# Shaping a minibinder against ribonuclease H

Ribonuclease H is an enzyme that cleaves the RNA strand of RNA–DNA hybrids. The site considered here spans strands, loops and the end of a helix, and mixes aromatic side chains with charged ones.

Target sequence: MSKKEVIIYTDGACSGNPGAGGWAAIILFQDYRKDIYGREENTTNNKMELTAVINGLKALKFSCNINLYTDSLYIKHGITEWINKWKVNGWKTSNKKSVKNMELWKELDNVASQHEIDWKWVKAHSGNKYNEEADSLARKAIIDA

Starting binder, a helical protein of 63 residues: MSPEERKILRAVFPFFNREQRRIFRRAYRRFGGDLELALLLIFIFSDGEEAYKEYRRFLRERR

The target's I27, F29, Y32, L60 and F62 offer nonpolar surface, bordered by K3, K4, D31, K34 and K61. Each round makes replacements in the best design so far. All structures and binding outcomes are computed, not measured.

## Round 1: F31L and L40K

Together, F31L and L40K appear highly detrimental to predicted binding. Binder F31, in helix 2, lies against target F29 and Q30, while binder L40, in helix 3, sits among target K4, F29 and F62. The variant cannot be placed reliably. Burying a positive charge beside a target lysine is a plausible cause, although this round cannot separate the replacements.

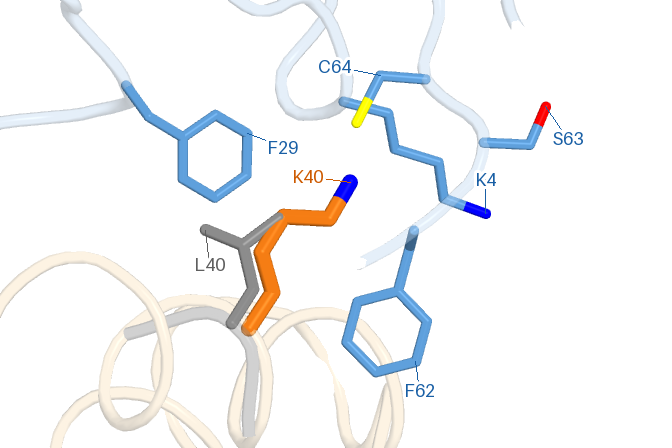
L40K near target K4, F29 and F62, with the old side chain gray, the new one orange and target residues blue. Each close-up shows one of several predicted models, with close polar atoms joined by dashes; the text follows the consensus of the predictions, so the two can differ.

## Round 2: F45Q and Y55V

The F45Q, Y55V variant is predicted to lose much of its affinity. Binder F45, in helix 3, covers target I27, F29, Y32, R33 and K34, and binder Y55, in helix 4, meets target F62. No dependable binding arrangement emerges without these rings, suggesting that at least one supplies important packing.

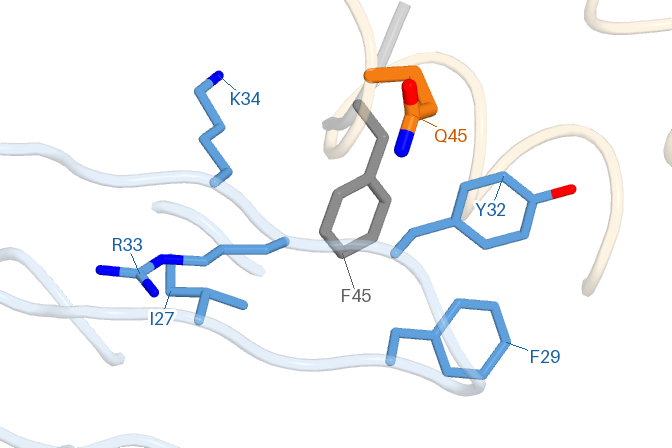
F45Q beside target I27, F29, Y32, R33 and K34.

## Round 3: L41V

Binding after L41V is predicted to be much stronger. Valine retains leucine's contacts from helix 3 to target F29 and Y32. Elsewhere, binder D47 gains a salt bridge to target K34, and binder L39 eases away from target F62. The shorter side chain may let the helix settle more comfortably against the aromatic rings. L41V is carried forward.

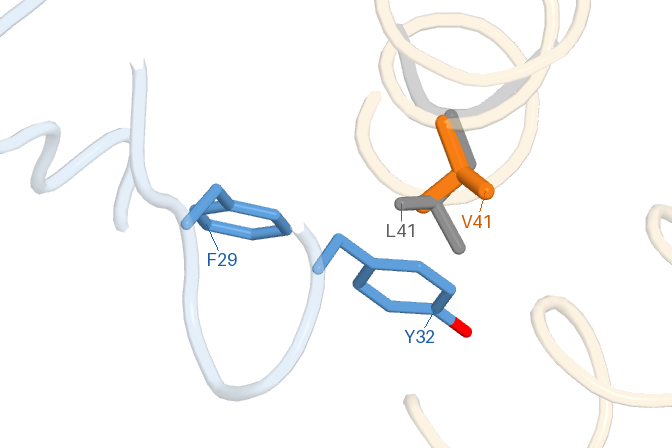
L41V beside target F29 and Y32.

## Round 4: F45M

Comparing F45M with the best design so far, the computed advantage lies heavily with the latter. Of the target patch that phenylalanine covers, methionine reaches only Y32. A flexible chain seems a poor substitute for a broad ring, even though binder I44 gains a backbone hydrogen bond to target K34.

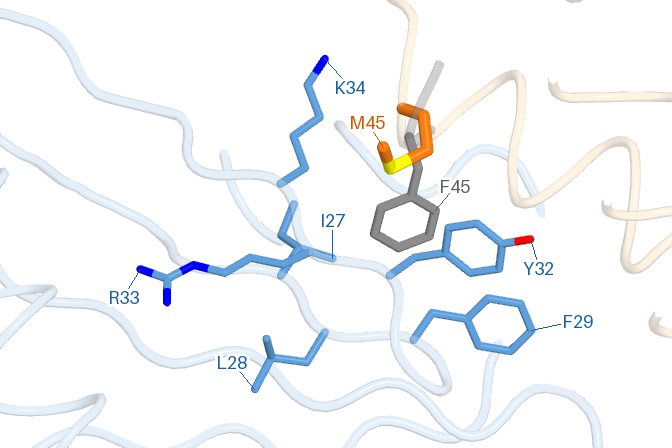
F45M with target I27, F29, Y32 and K34.

## Round 5: L40Y

In silico, L40Y should lower affinity for the target. Tyrosine keeps leucine's contacts with target K4, F29 and F62 and adds C64. However, binder E36 leaves target F62, and binder D47 loses its salt bridge. The larger ring may gain its extra contact by disturbing the surrounding fit.

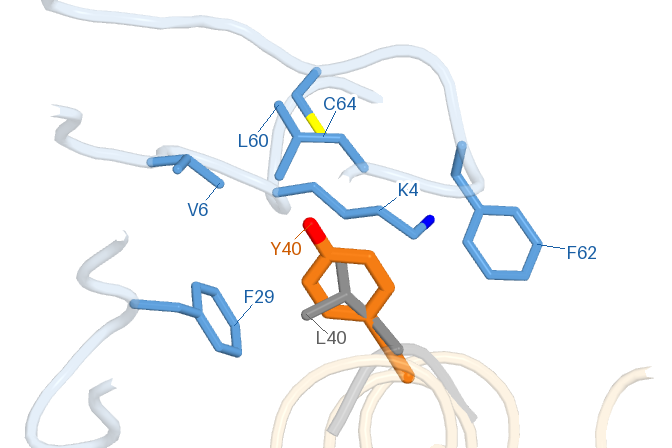
L40Y among target K4, F29, F62 and C64.

## Round 6: L40Y and F45M

Combining L40Y and F45M appears detrimental to modelled binding. Both new side chains keep their predecessors' partners, but the binder shifts, moving its I44 from target L60 to V6, F29 and F62. The penalty is milder than for F45M alone, perhaps because methionine now reaches the whole patch.

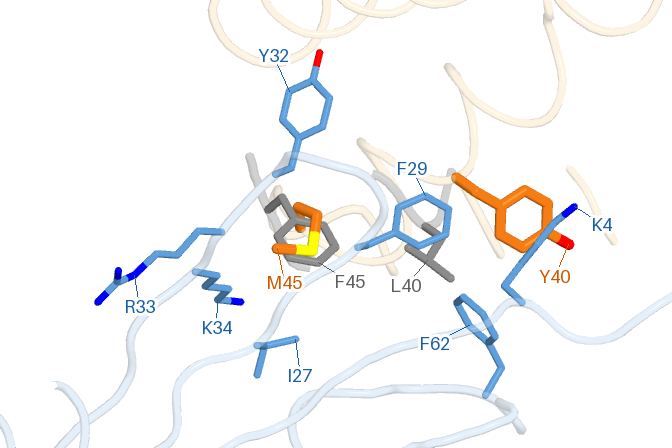
L40Y and F45M with target K4, F29, Y32 and F62.

## Round 7: E36K

The E36K variant is expected to lose affinity. Binder E36, in helix 3, forms a salt bridge with target K4. Lysine gives this up, though it still touches target F62 and hydrogen bonds to the backbone of target S63. Reversing the charge probably turns attraction into repulsion near the target's lysines.

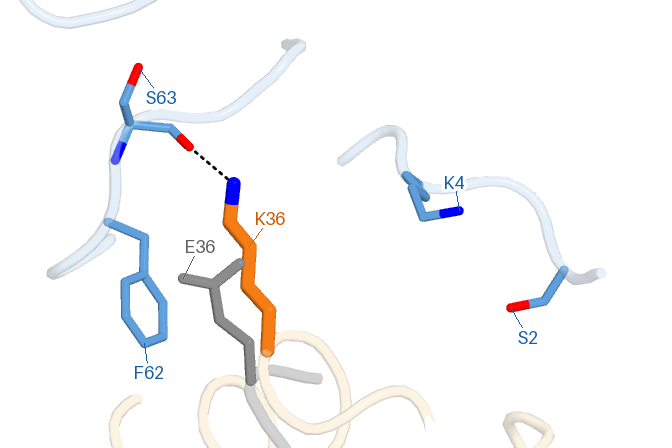
E36K near target K4, F62 and S63.

## Round 8: Y52L

Predicted binding after Y52L is much weaker. In helix 4, leucine rests against target K61 just as tyrosine does. Binder E36 loses contact with target F62, and binder D47 with target K34, but these changes do not readily explain so large a drop.

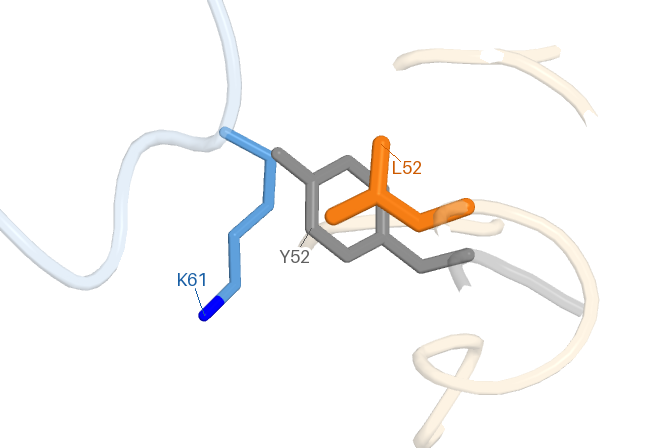
Y52L beside target K61.

## Round 9: I44L and Y55H

Set against the I44L, Y55H variant, the best design so far has a large predicted advantage. Binder position 44, in helix 3, trades target L60 for K34 and A59, while histidine keeps tyrosine's contact with target F62. Salt bridges from binder D47 and E49 to target K34 and K61, respectively, disappear. Either the altered branching or the smaller, more polar ring could be responsible.

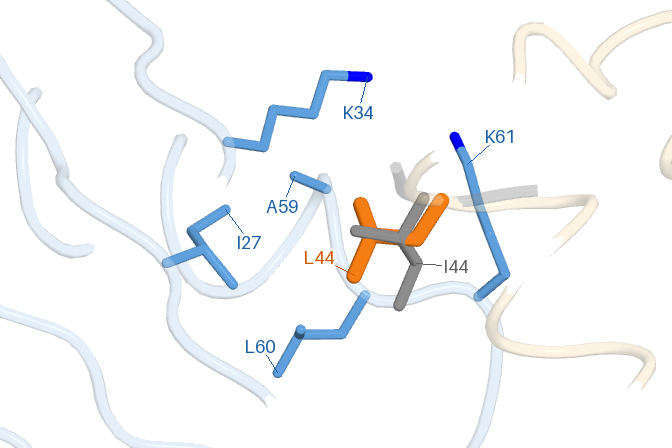
I44L among target K34, A59, L60 and K61.

## Round 10: F31A

By computation, F31A should reduce affinity. Alanine is too short to maintain phenylalanine's contacts with target F29 and Q30. A new salt bridge between binder R26 and target D31 apparently fails to make up for the lost packing.

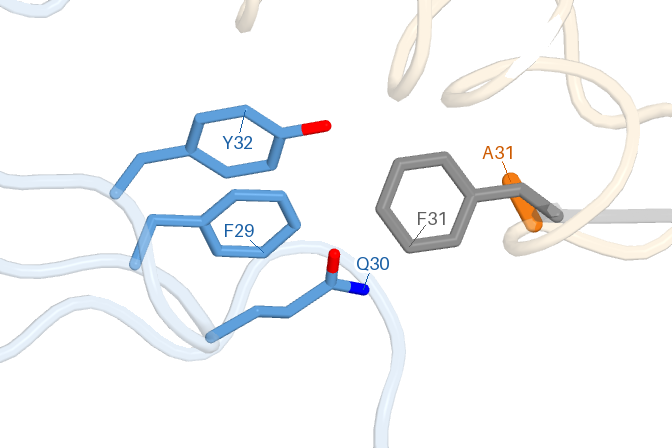
F31A near target F29, Q30 and Y32.

## Round 11: L37Y

L37Y appears harmful to predicted binding. Binder L37, in helix 3, nestles against target K3, K4 and F29, and tyrosine retains only K4 and F29. A rigid ring may follow the nonpolar stems of these lysines less well than leucine does.

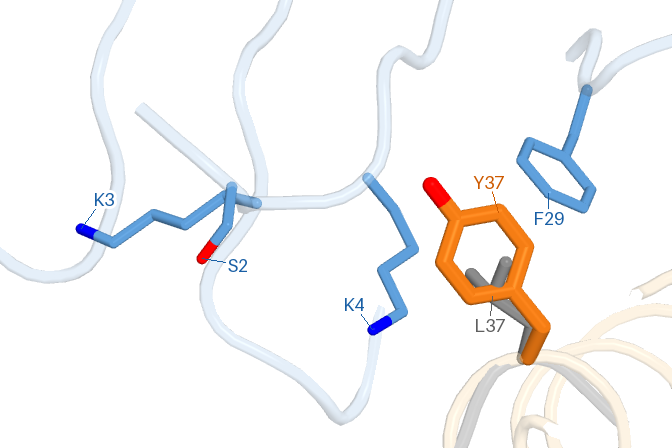
L37Y beside target K3, K4 and F29.

## Round 12: R30H and L37Q

The R30H, L37Q variant suffers a large loss of computed affinity. In helix 2, arginine's salt bridge to target D31 gives way to a glancing histidine contact with target Q30. Glutamine keeps target F29 but loses K3 and K4. Lost charge pairing and lost packing may both contribute.

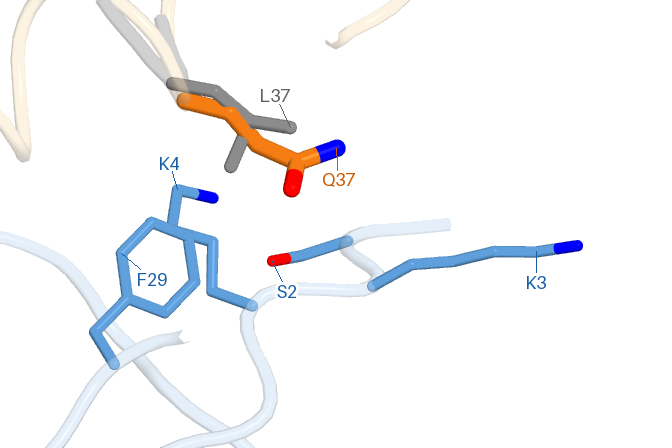
L37Q with target K3, K4 and F29.

## Round 13: D34T and L39D

Binding after D34T and L39D is predicted to be far weaker. Binder D34, in a loop, has no persistent target partner, and binder L39 only grazes target F62, yet the variant has no trustworthy placement. Such sparse contacts explain little, though either replacement might unsettle the binder's own fold.

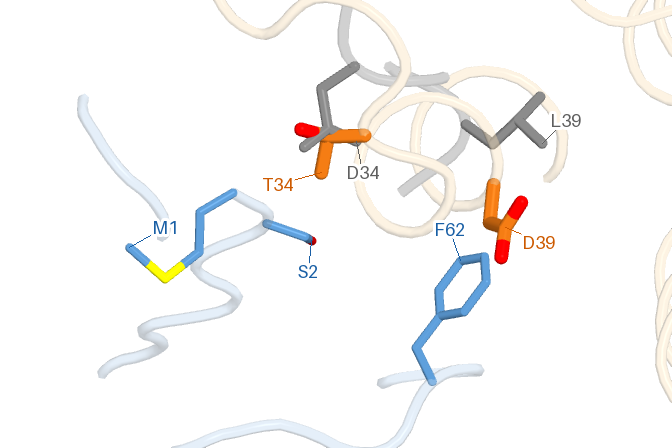
D34T and L39D, overlaid on the earlier design's pose, near target M1, S2 and F62.

## Round 14: L39V and Y52W

Between the L39V, Y52W variant and the best design so far, prediction strongly favors the latter. The original residues brush target F62 and lean on target K61, respectively, but the variant's position is too uncertain to assign contacts. Valine's lower helix propensity or tryptophan's bulk could be the cause.

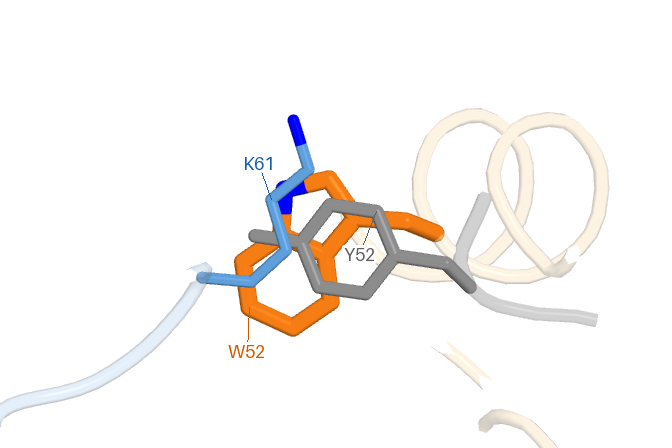
Y52W beside target K61.

## Round 15: F31L

In silico, F31L should leave affinity about the same. Unlike alanine, leucine preserves the contacts with target F29 and Q30, which points to L40K as the likelier problem in round 1. Binder D47 loses its salt bridge at no evident cost, so that bridge alone probably does not explain round 3. F31L is not carried forward.

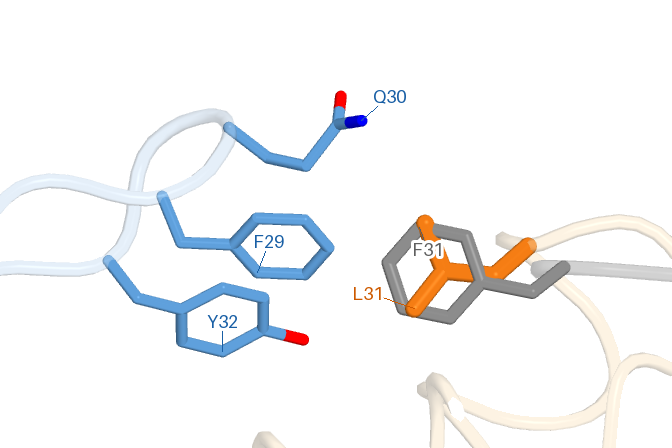
F31L with target F29, Q30 and Y32.

## Round 16: L40Y and Y52L

Together, L40Y and Y52L appear beneficial to predicted binding. Binder Y40 keeps the contacts with target K4, F29 and F62 and adds a hydrogen bond to the backbone of target L60. Binder L52 reaches target F62 as well as K61, and binder E36 gains a salt bridge to target K3.

Each replacement alone lowers predicted affinity, so their effects are not additive. Perhaps the smaller residue at position 52 leaves room for the new tyrosine to orient its hydroxyl toward the target backbone. Both are carried forward.

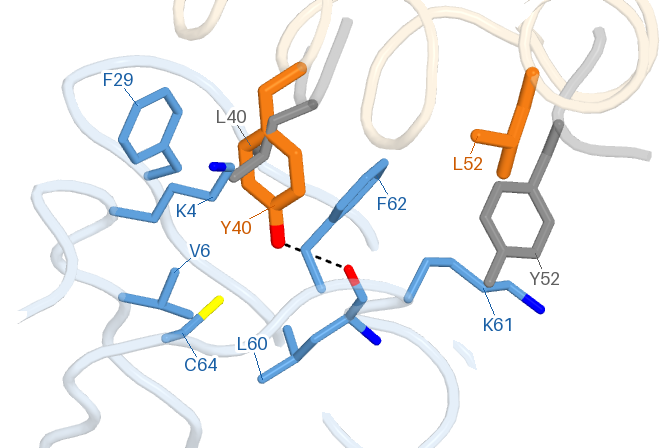
L40Y and Y52L among target K4, F29, L60, K61 and F62.

## Round 17: Y40H and R63Q

The Y40H, R63Q variant is predicted to lose affinity sharply. Histidine still touches target F29 and F62 but loses target K4 and the hydrogen bond to target L60. Binder position 63, at the chain's end, makes no lasting target contact before or after. Y40H is therefore the likelier cause, although it is not tested alone.

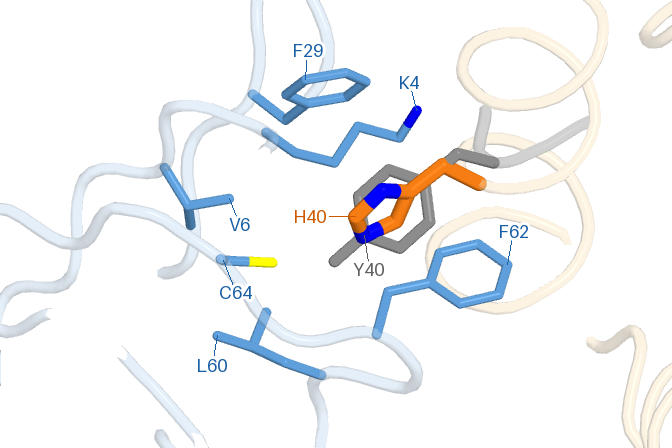
Y40H among target K4, F29, L60 and F62.

## What the target wants from a binder

The best design overall carries L40Y, L41V and Y52L. It is predicted to bind far more strongly than the starting design, with a confidently modelled interface.

Final sequence: MSPEERKILRAVFPFFNREQRRIFRRAYRRFGGDLELALYVIFIFSDGEEALKEYRRFLRERR

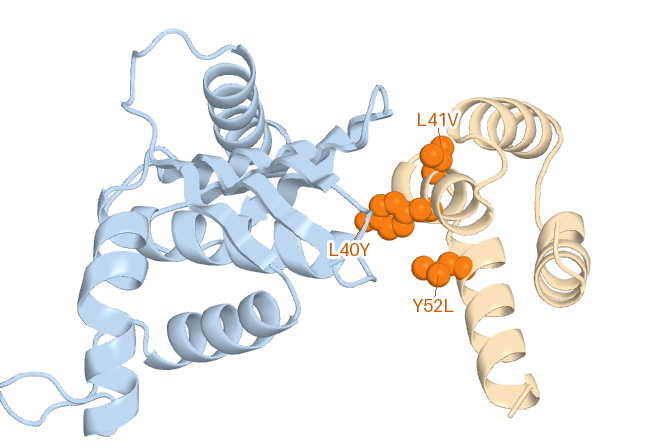
The final complex, with the target pale blue, the binder pale orange and the side chains from L40Y, L41V and Y52L as orange spheres.

The predictions favor a largely nonpolar face on binder helix 3. It needs a broad aromatic ring at position 45 for the target patch around I27 and Y32, and a compact valine at 41 against target F29 and Y32. Tyrosine is preferred at binder position 40 when paired with leucine at 52, and these join binder F43 and Y55 around target F62.

At the rim, the predictions favor phenylalanine or leucine at binder position 31, leucine at 37, and an acidic side chain at 36 facing target K3 and K4. Binder R30 also pairs with target D31, although its contribution is not isolated.

They argue against positive charge at binder position 36 and probably 40, alanine at 31, tyrosine at 37, removing the ring at 45, and making either L40Y or Y52L without the other.